A binder for this site on collagenase from Hathewaya histolytica has to handle a mixed surface. Short strands and loops present lysine, arginine and aspartate beside a valine and a tyrosine, so covering the nonpolar parts means also accommodating charged groups that are normally bathed in water.

Target sequence: GGTISNNKAPIAKVTGPSTGAVGRNIEFSGKDSKDEDGKIVSYDWDFGDGATSRGKNSVHAYKKAGTYNVTLKVTDDKGATATESFTIEIKN

Starting binder, a 113-residue nanobody: QVQLQESGGGLVQAGGSLRLSCAASGNTDALKNAGWYRQAPGKEREFVAAIFSDDDTVYADSVKGRFTISRDNAKNTVYLQMNSLKPEDTAVYYCASIYSGYWGQGTQVTVSS

Modelled complex:
Amino acid sequence: GGTISNNKAPIAKVTGPSTGAVGRNIEFSGKDSKDEDGKIVSYDWDFGDGATSRGKNSVHAYKKAGTYNVTLKVTDDKGATATESFTIEIKN
Amino acid sequence: QVQLQESGGGLVQAGGSLRLSCAASGNTDALKNAGWYRQAPGKEREFVAAIFSDDDTVYADSVKGRFTISRDNAKNTVYLQMNSLKPEDTAVYYCASIYSGYWGQGTQVTVSS
Repeated sequence: GGTISNNKAPIAKVTGPSTGAVGRNIEFSGKDSKDEDGKIVSYDWDFGDGATSRGKNSVHAYKKAGTYNVTLKVTDDKGATATESFTIEIKN
Repeated sequence: QVQLQESGGGLVQAGGSLRLSCAASGNTDALKNAGWYRQAPGKEREFVAAIFSDDDTVYADSVKGRFTISRDNAKNTVYLQMNSLKPEDTAVYYCASIYSGYWGQGTQVTVSS
């Protein structure tokens, strides 16, 4: 996970498939991320292939087969962050 | 496609005020959950202020009491009133839709000492 400070740290939560196909759009969601004492004010995605995106939901297509580490970083209104990573396997 | 356009930046002396505007175009709810962010040279982007669909507002600690975010739904526009500006507020300011991931091109604010 990410950096946690006291009881105001956010929780990053990634929803998405564990497998996909080259060239096909894959949807990822941070909709279950939360901050009990504050507000999440940014969502930053890293898809593990050099591409990034912003927003609670994201769509990405991979150009090569392989295993990729997808990371969501959420930031709250106090600057505290959290991350969750998860692996997707992309096949031809 | 949603486009966000910031305006109102410029050069101002410390202690002065500026009002930034962010107008959204396209048929969208992009500014229902809107935020202002800033990035100074050599620094990471940081959160400044947000307004949510229930009109709740949140501010970074560094700007509380000096900056006010507001929204005009009829104009599809979000504002950032910046008072008591400090040289540390110098940055490019970006407007964004928090959940949809749309971002403006940014407007420069420079606060001289």

All structures and shifts in binding described here are computed by a model, not measured. Residues are numbered sequentially along each chain, not by an antibody convention.

At the start, the binder's framework residues Y37 and F47 and its CDR3 residue I98 gather around target V41. From CDR2, F52, D56 and V58 meet target K39, while Y99 in CDR3 lies against target Y43 and K56. Each step alters the baseline, meaning the best design so far.

## Step 1

Is predicted binding preserved in the F52Y, Y99F variant?

Result: No, it is greatly reduced. One hydroxyl is added to the ring beside target K39, and another is removed from the ring against target Y43 and K56. The variant cannot be placed reliably on the target, so its new contacts are unknown and neither change can be singled out. The baseline stays.

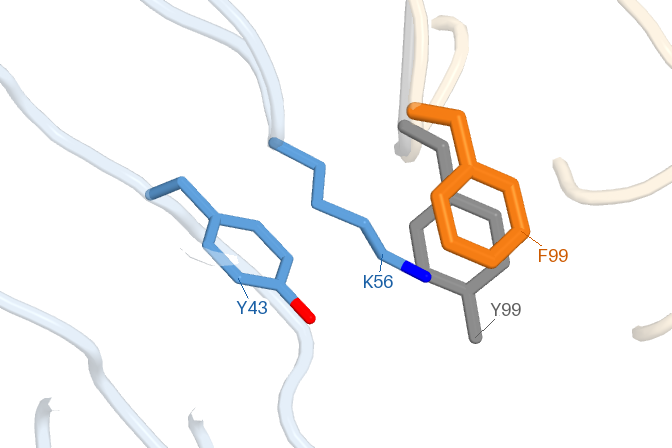
Y99F overlaid on the earlier pose near target Y43 and K56, with the old side chain gray, the new one orange and target residues blue. The close-ups each come from a single predicted structure, whose polar contacts are dashed; the description keeps to bonds found in a majority of the models.

## Step 2

Weaker or stronger in the model: the binder with F52W and Y99R?

Result: Much weaker, with no dependable pose. Tryptophan enlarges the ring that meets target K39, and arginine brings positive charge toward target K56. Crowding and repulsion are both plausible causes, and neither change is kept.

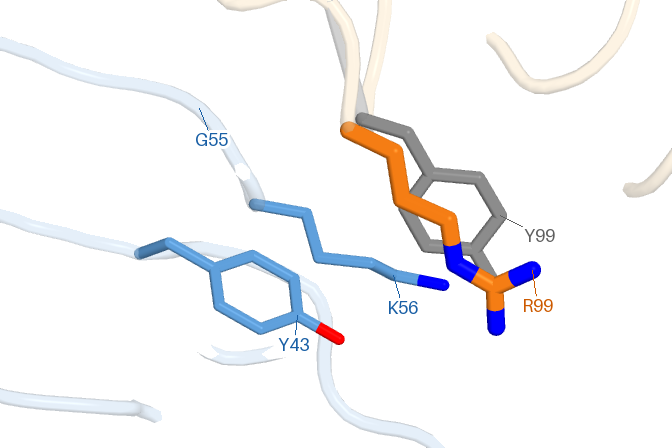
Y99R overlaid on the earlier pose, with target Y43, G55 and K56.

## Step 3

What are Y99Q and S100W expected to do to binding?

Result: Likely diminish it sharply. Glutamine replaces the ring against target Y43 and K56, while bulky tryptophan replaces a serine that only grazes target R54 and G55. The modelled complex is too uncertain to show which matters, and both are dropped.

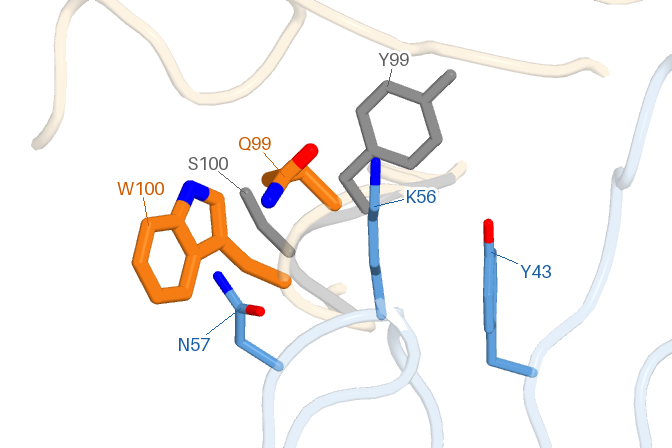
Y99Q and S100W with target Y43, K56 and N57.

## Step 4

Do A50F and I98S leave the predicted affinity intact?

Result: No, it drops steeply. In the baseline, binder I98 rests on target V41 and binder A50 just reaches it. Adding bulk on one side while removing nonpolar surface on the other may spoil that fit, though no reliable structure confirms this. The baseline stands.

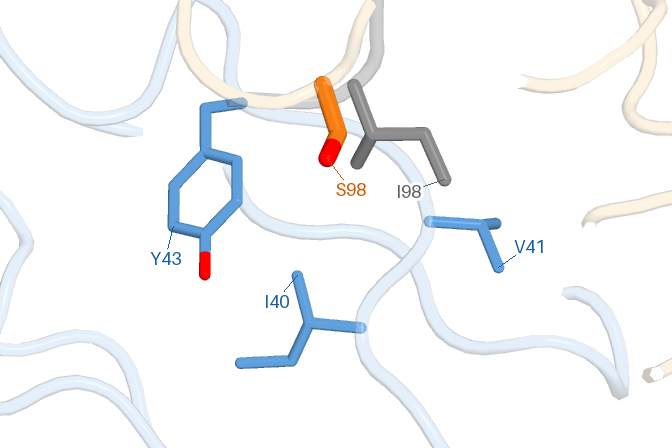
I98S overlaid on the earlier pose, with target I40, V41 and Y43.

## Step 5

What do V58A and Y99L do to the modelled interaction?

Result: They loosen it greatly. Alanine shortens the side chain touching target K39 and D77, and leucine offers target K56 a purely nonpolar neighbor. Without a trustworthy pose the cause stays open, and the pair is discarded.

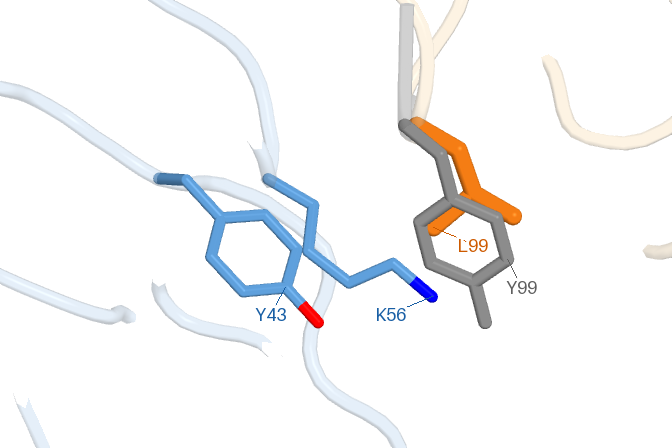
Y99L with target Y43 and K56.

## Step 6

Would the Y99G, G101N variant be expected to bind better or worse than the baseline?

Result: Far worse, and its placement is uncertain. Binder Y99 shares a backbone hydrogen bond with target K56, and binder G101 skims target R54 and G55. Glycine at position 99 may leave the loop too flexible to hold that bond. Neither change carries forward.

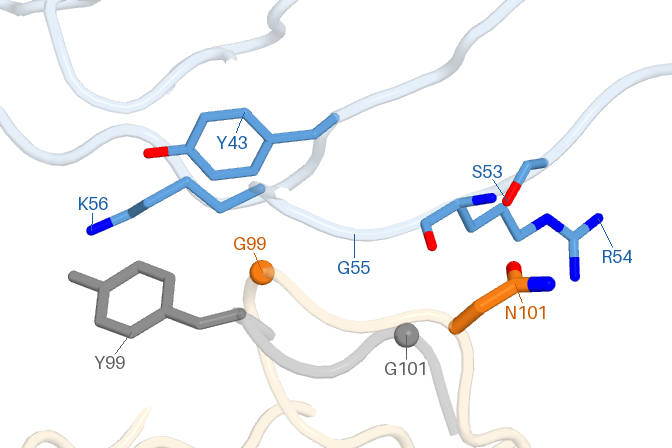
Y99G and G101N overlaid on the earlier pose, with target Y43 and S53 through K56.

## Step 7

Is predicted binding preserved with D56Q and G101Q?

Result: Yes, essentially preserved. Binder position 56 trades its salt bridge to target K39 for a hydrogen bond. Binder Q101 stays at the fringe, and binder S97 gains a backbone hydrogen bond to target R54. The salt bridge seems either dispensable or compensated. With no clear gain, the baseline stays.

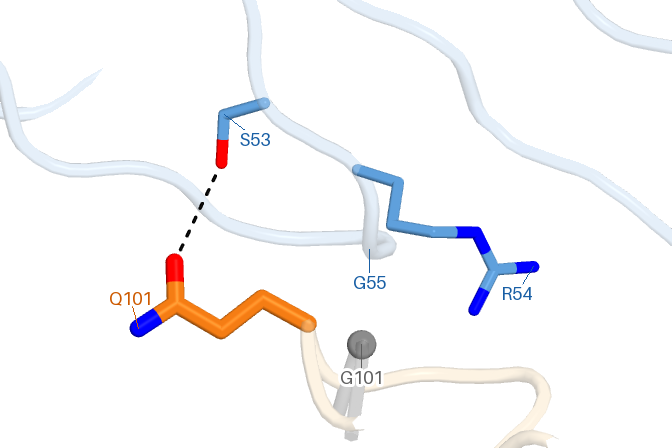
G101Q with target S53, R54 and G55.

## Step 8

Weaker or stronger in the model: the binder with D56Y and I98Y?

Result: Much weaker, with no settled placement. The charge that pairs with target K39 disappears, and a broad ring replaces the isoleucine on target V41. Either spot may be too tight for tyrosine, and both changes are dropped.

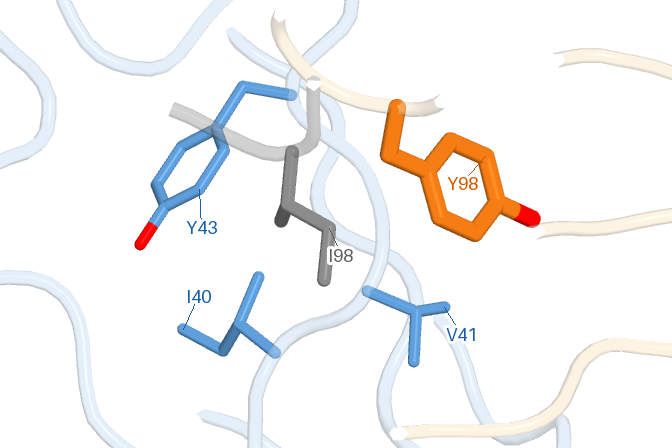
I98Y with target I40, V41 and Y43.

## Step 9

What are Y99D and G101P expected to do to binding?

Result: Likely enhance it greatly. Binder D99 gives up the tyrosine's packing but keeps the backbone hydrogen bond with target K56, adds a salt bridge to that lysine, and extends backbone bonding to target N57. Binder I98 shifts from target V41 to Y43 and also bonds backbone to backbone with target K56.

Binder P101 touches the target only lightly, but its rigid ring may steady the loop in this arrangement. The two contributions cannot be separated, and both changes enter the baseline.

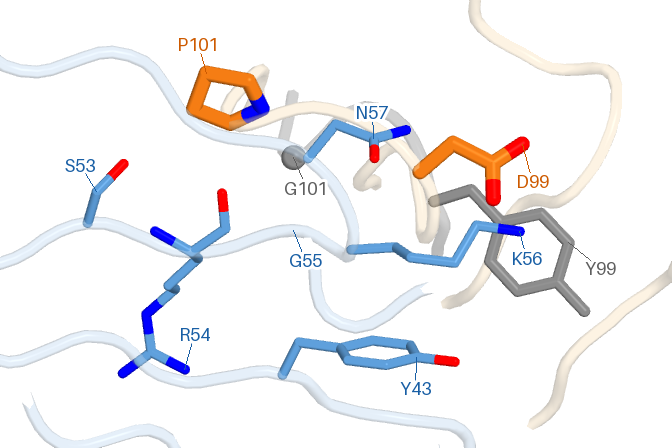
Y99D and G101P with target Y43 and S53 through N57.

## Step 10

Do I98Y and P101S leave the predicted affinity intact?

Result: No, it falls sharply. Tyrosine may not fit where binder I98 now meets target Y43 and K56, and serine may relax a loop that proline restrains. No reliable pose tests either idea, and the baseline holds.

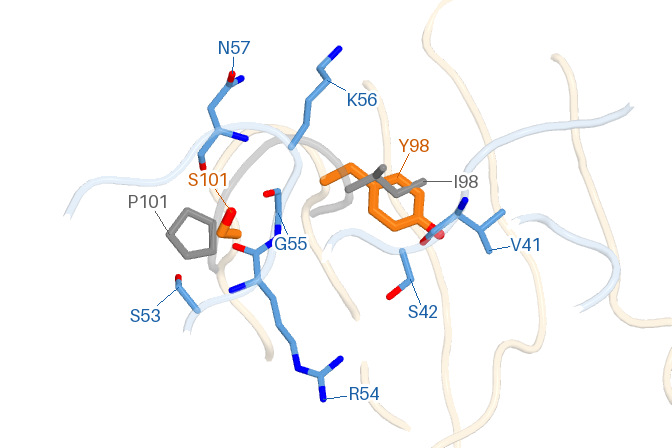
I98Y and P101S overlaid on the earlier pose, with target V41, S42 and S53 through N57.

## Step 11

What do D56S and V58L do to the modelled interaction?

Result: They loosen it. Binder D56 both packs against target K39 and forms a salt bridge with it, whereas the short serine hardly reaches it. Leucine keeps valine's contacts with target K39 and D77. This points toward D56S as the cause without isolating it, and neither is kept.

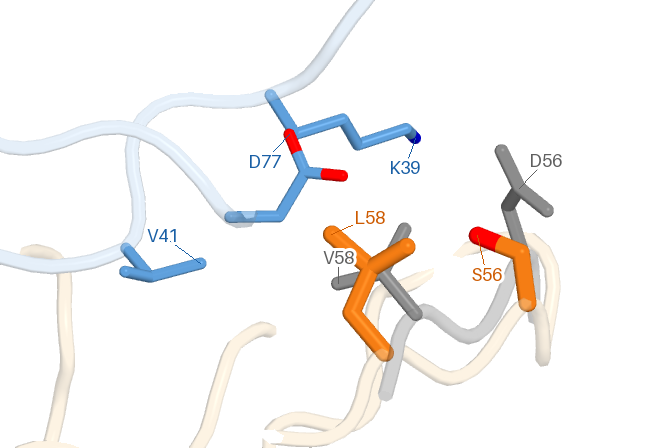
V58L and D56S with target K39, V41 and D77.

## Step 12

Would the V58P, Y102I variant be expected to bind better or worse than the baseline?

Result: Better. Binder P58 keeps contact with target D77, though here not with K39, and binder F52 gains packing against target V41. Proline may subtly reshape CDR2. Binder position 102 has no consistent target contact before or after, so contacts cannot explain any part it plays. Both changes join the baseline.

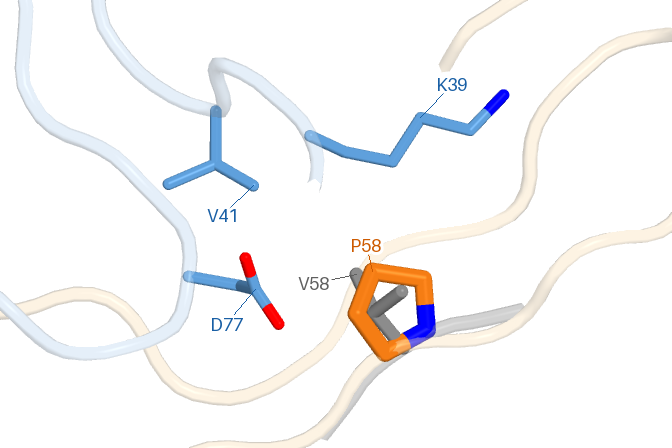
V58P with target K39, V41 and D77.

## Step 13

Is predicted binding preserved with D56Y and P58K?

Result: No, it is heavily reduced. Lysine could in principle pair with target D77, which the proline touches, but target K39 is also close and might repel it. Tyrosine adds bulk beside that same target lysine. The new contacts are unresolved, and the pair is discarded.

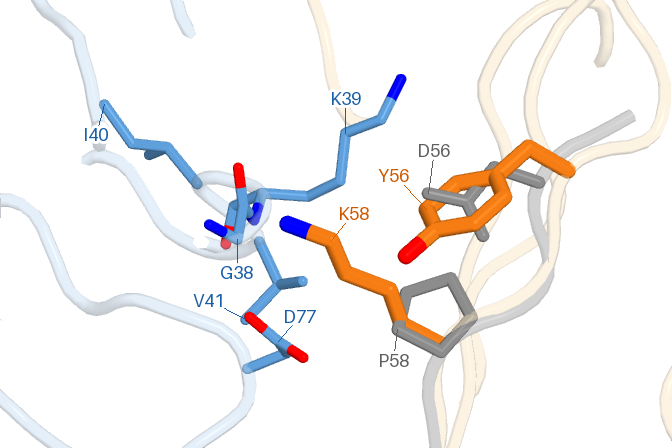
P58K and D56Y overlaid on the earlier pose, with target G38 through V41 and D77.

## Step 14

Weaker or stronger in the model: the binder with D56Q and S100Y?

Result: Stronger. Binder Q56 lies against target K39 as the aspartate does, and binder Y100, like the serine, only brushes target R54 through N57. Meanwhile, binder R45 takes over from binder W103 in packing against target R54. These modest shifts do not clearly explain the gain. Both changes carry forward.

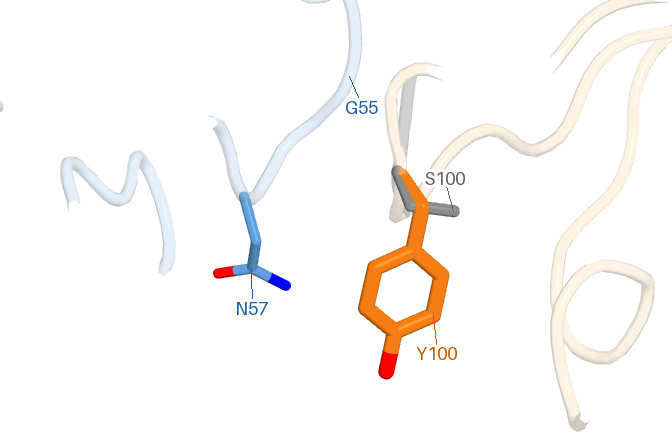
S100Y with target G55 and N57.

## Step 15

What are F52Y and I98W expected to do to binding?

Result: Likely diminish it severely. Binder F52 now covers target K39 and V41, and binder I98 sits on target Y43. An added hydroxyl or a large indole could disturb these fits, although the variant has no credible pose to inspect. The baseline stays.

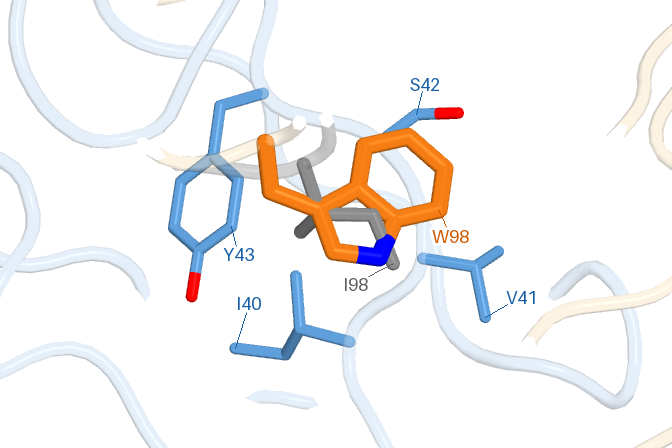
I98W overlaid on the earlier pose, with target I40 through Y43.

## Step 16

Do Y59P and P101M leave the predicted affinity intact?

Result: No, it drops a long way. Binder Y59 only grazes target D77, and binder P101 is similarly peripheral. Adding one proline and removing another may upset backbone shape, but the predicted complex is too doubtful to tell. Neither change is kept.

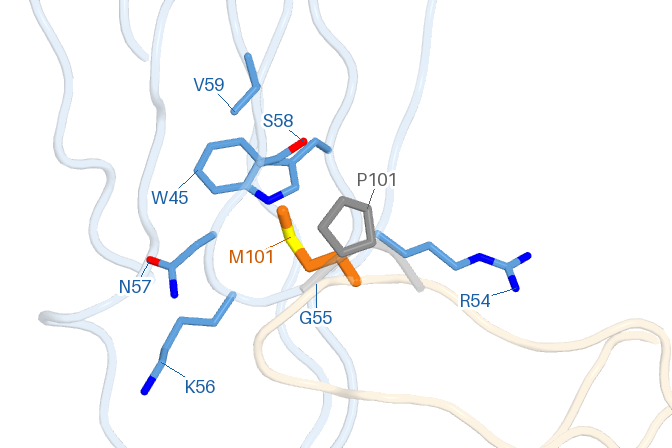
P101M overlaid on the earlier pose, with target W45 and R54 through V59.

## Step 17

What do D99H and Y100T do to the modelled interaction?

Result: They loosen it greatly, leaving no dependable pose. Histidine lacks the negative charge that pairs with target K56, a plausible cause, though branched threonine could also disturb the neighboring backbone bonds. Both are dropped.

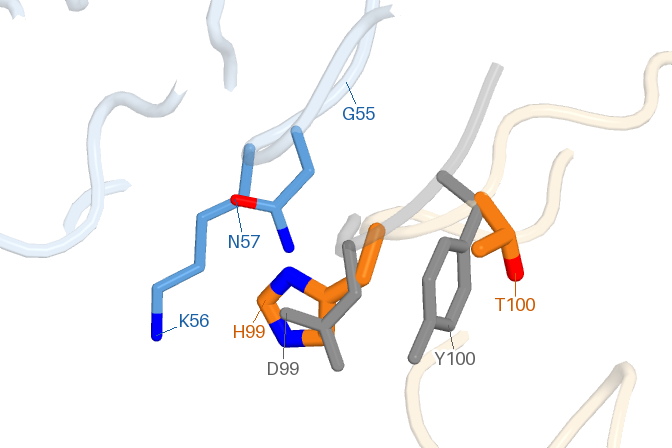
D99H and Y100T with target G55, K56 and N57.

## The best design and what the target favors

The best design is the baseline from step 14, carrying D56Q, V58P, Y99D, S100Y, G101P and Y102I. It is predicted to bind far better than the start, with a confidently modelled interface.

Final sequence: QVQLQESGGGLVQAGGSLRLSCAASGNTDALKNAGWYRQAPGKEREFVAAIFSDDQTPYADSVKGRFTISRDNAKNTVYLQMNSLKPEDTAVYYCASIDYPIWGQGTQVTVSS

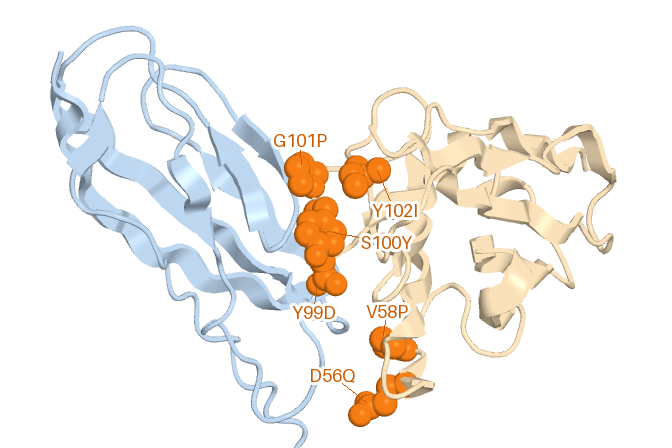
The final complex, with the target pale blue, the binder pale orange and side chains that differ from the start as orange spheres.

The predictions favor a CDR3 whose backbone hydrogen bonds to target K56 and N57. Within that loop they favor a branched, nonpolar I98 against target Y43 and an acidic D99 paired with target K56, accompanied by Y100 and a rigid P101 at the edge.

Around target V41, they favor binder aromatics: Y37 bonds to its backbone while F47 and F52 pack against it. Target K39 is met by binder F52, Q56 and, in the final model, P58, with binder D54 supplying the salt bridge. Binder position 56 thus accepts a medium-sized polar side chain, charged or not, and compact proline suits position 58 beside target D77.

The predictions disfavor variants with serine or large aromatics at binder position 98, larger or more polar rings at 52, serine or tyrosine at 56, lysine at 58 or proline at 59, as well as those that give up D99 or P101. Because every change is tested with a partner, these preferences are inferences from pairs.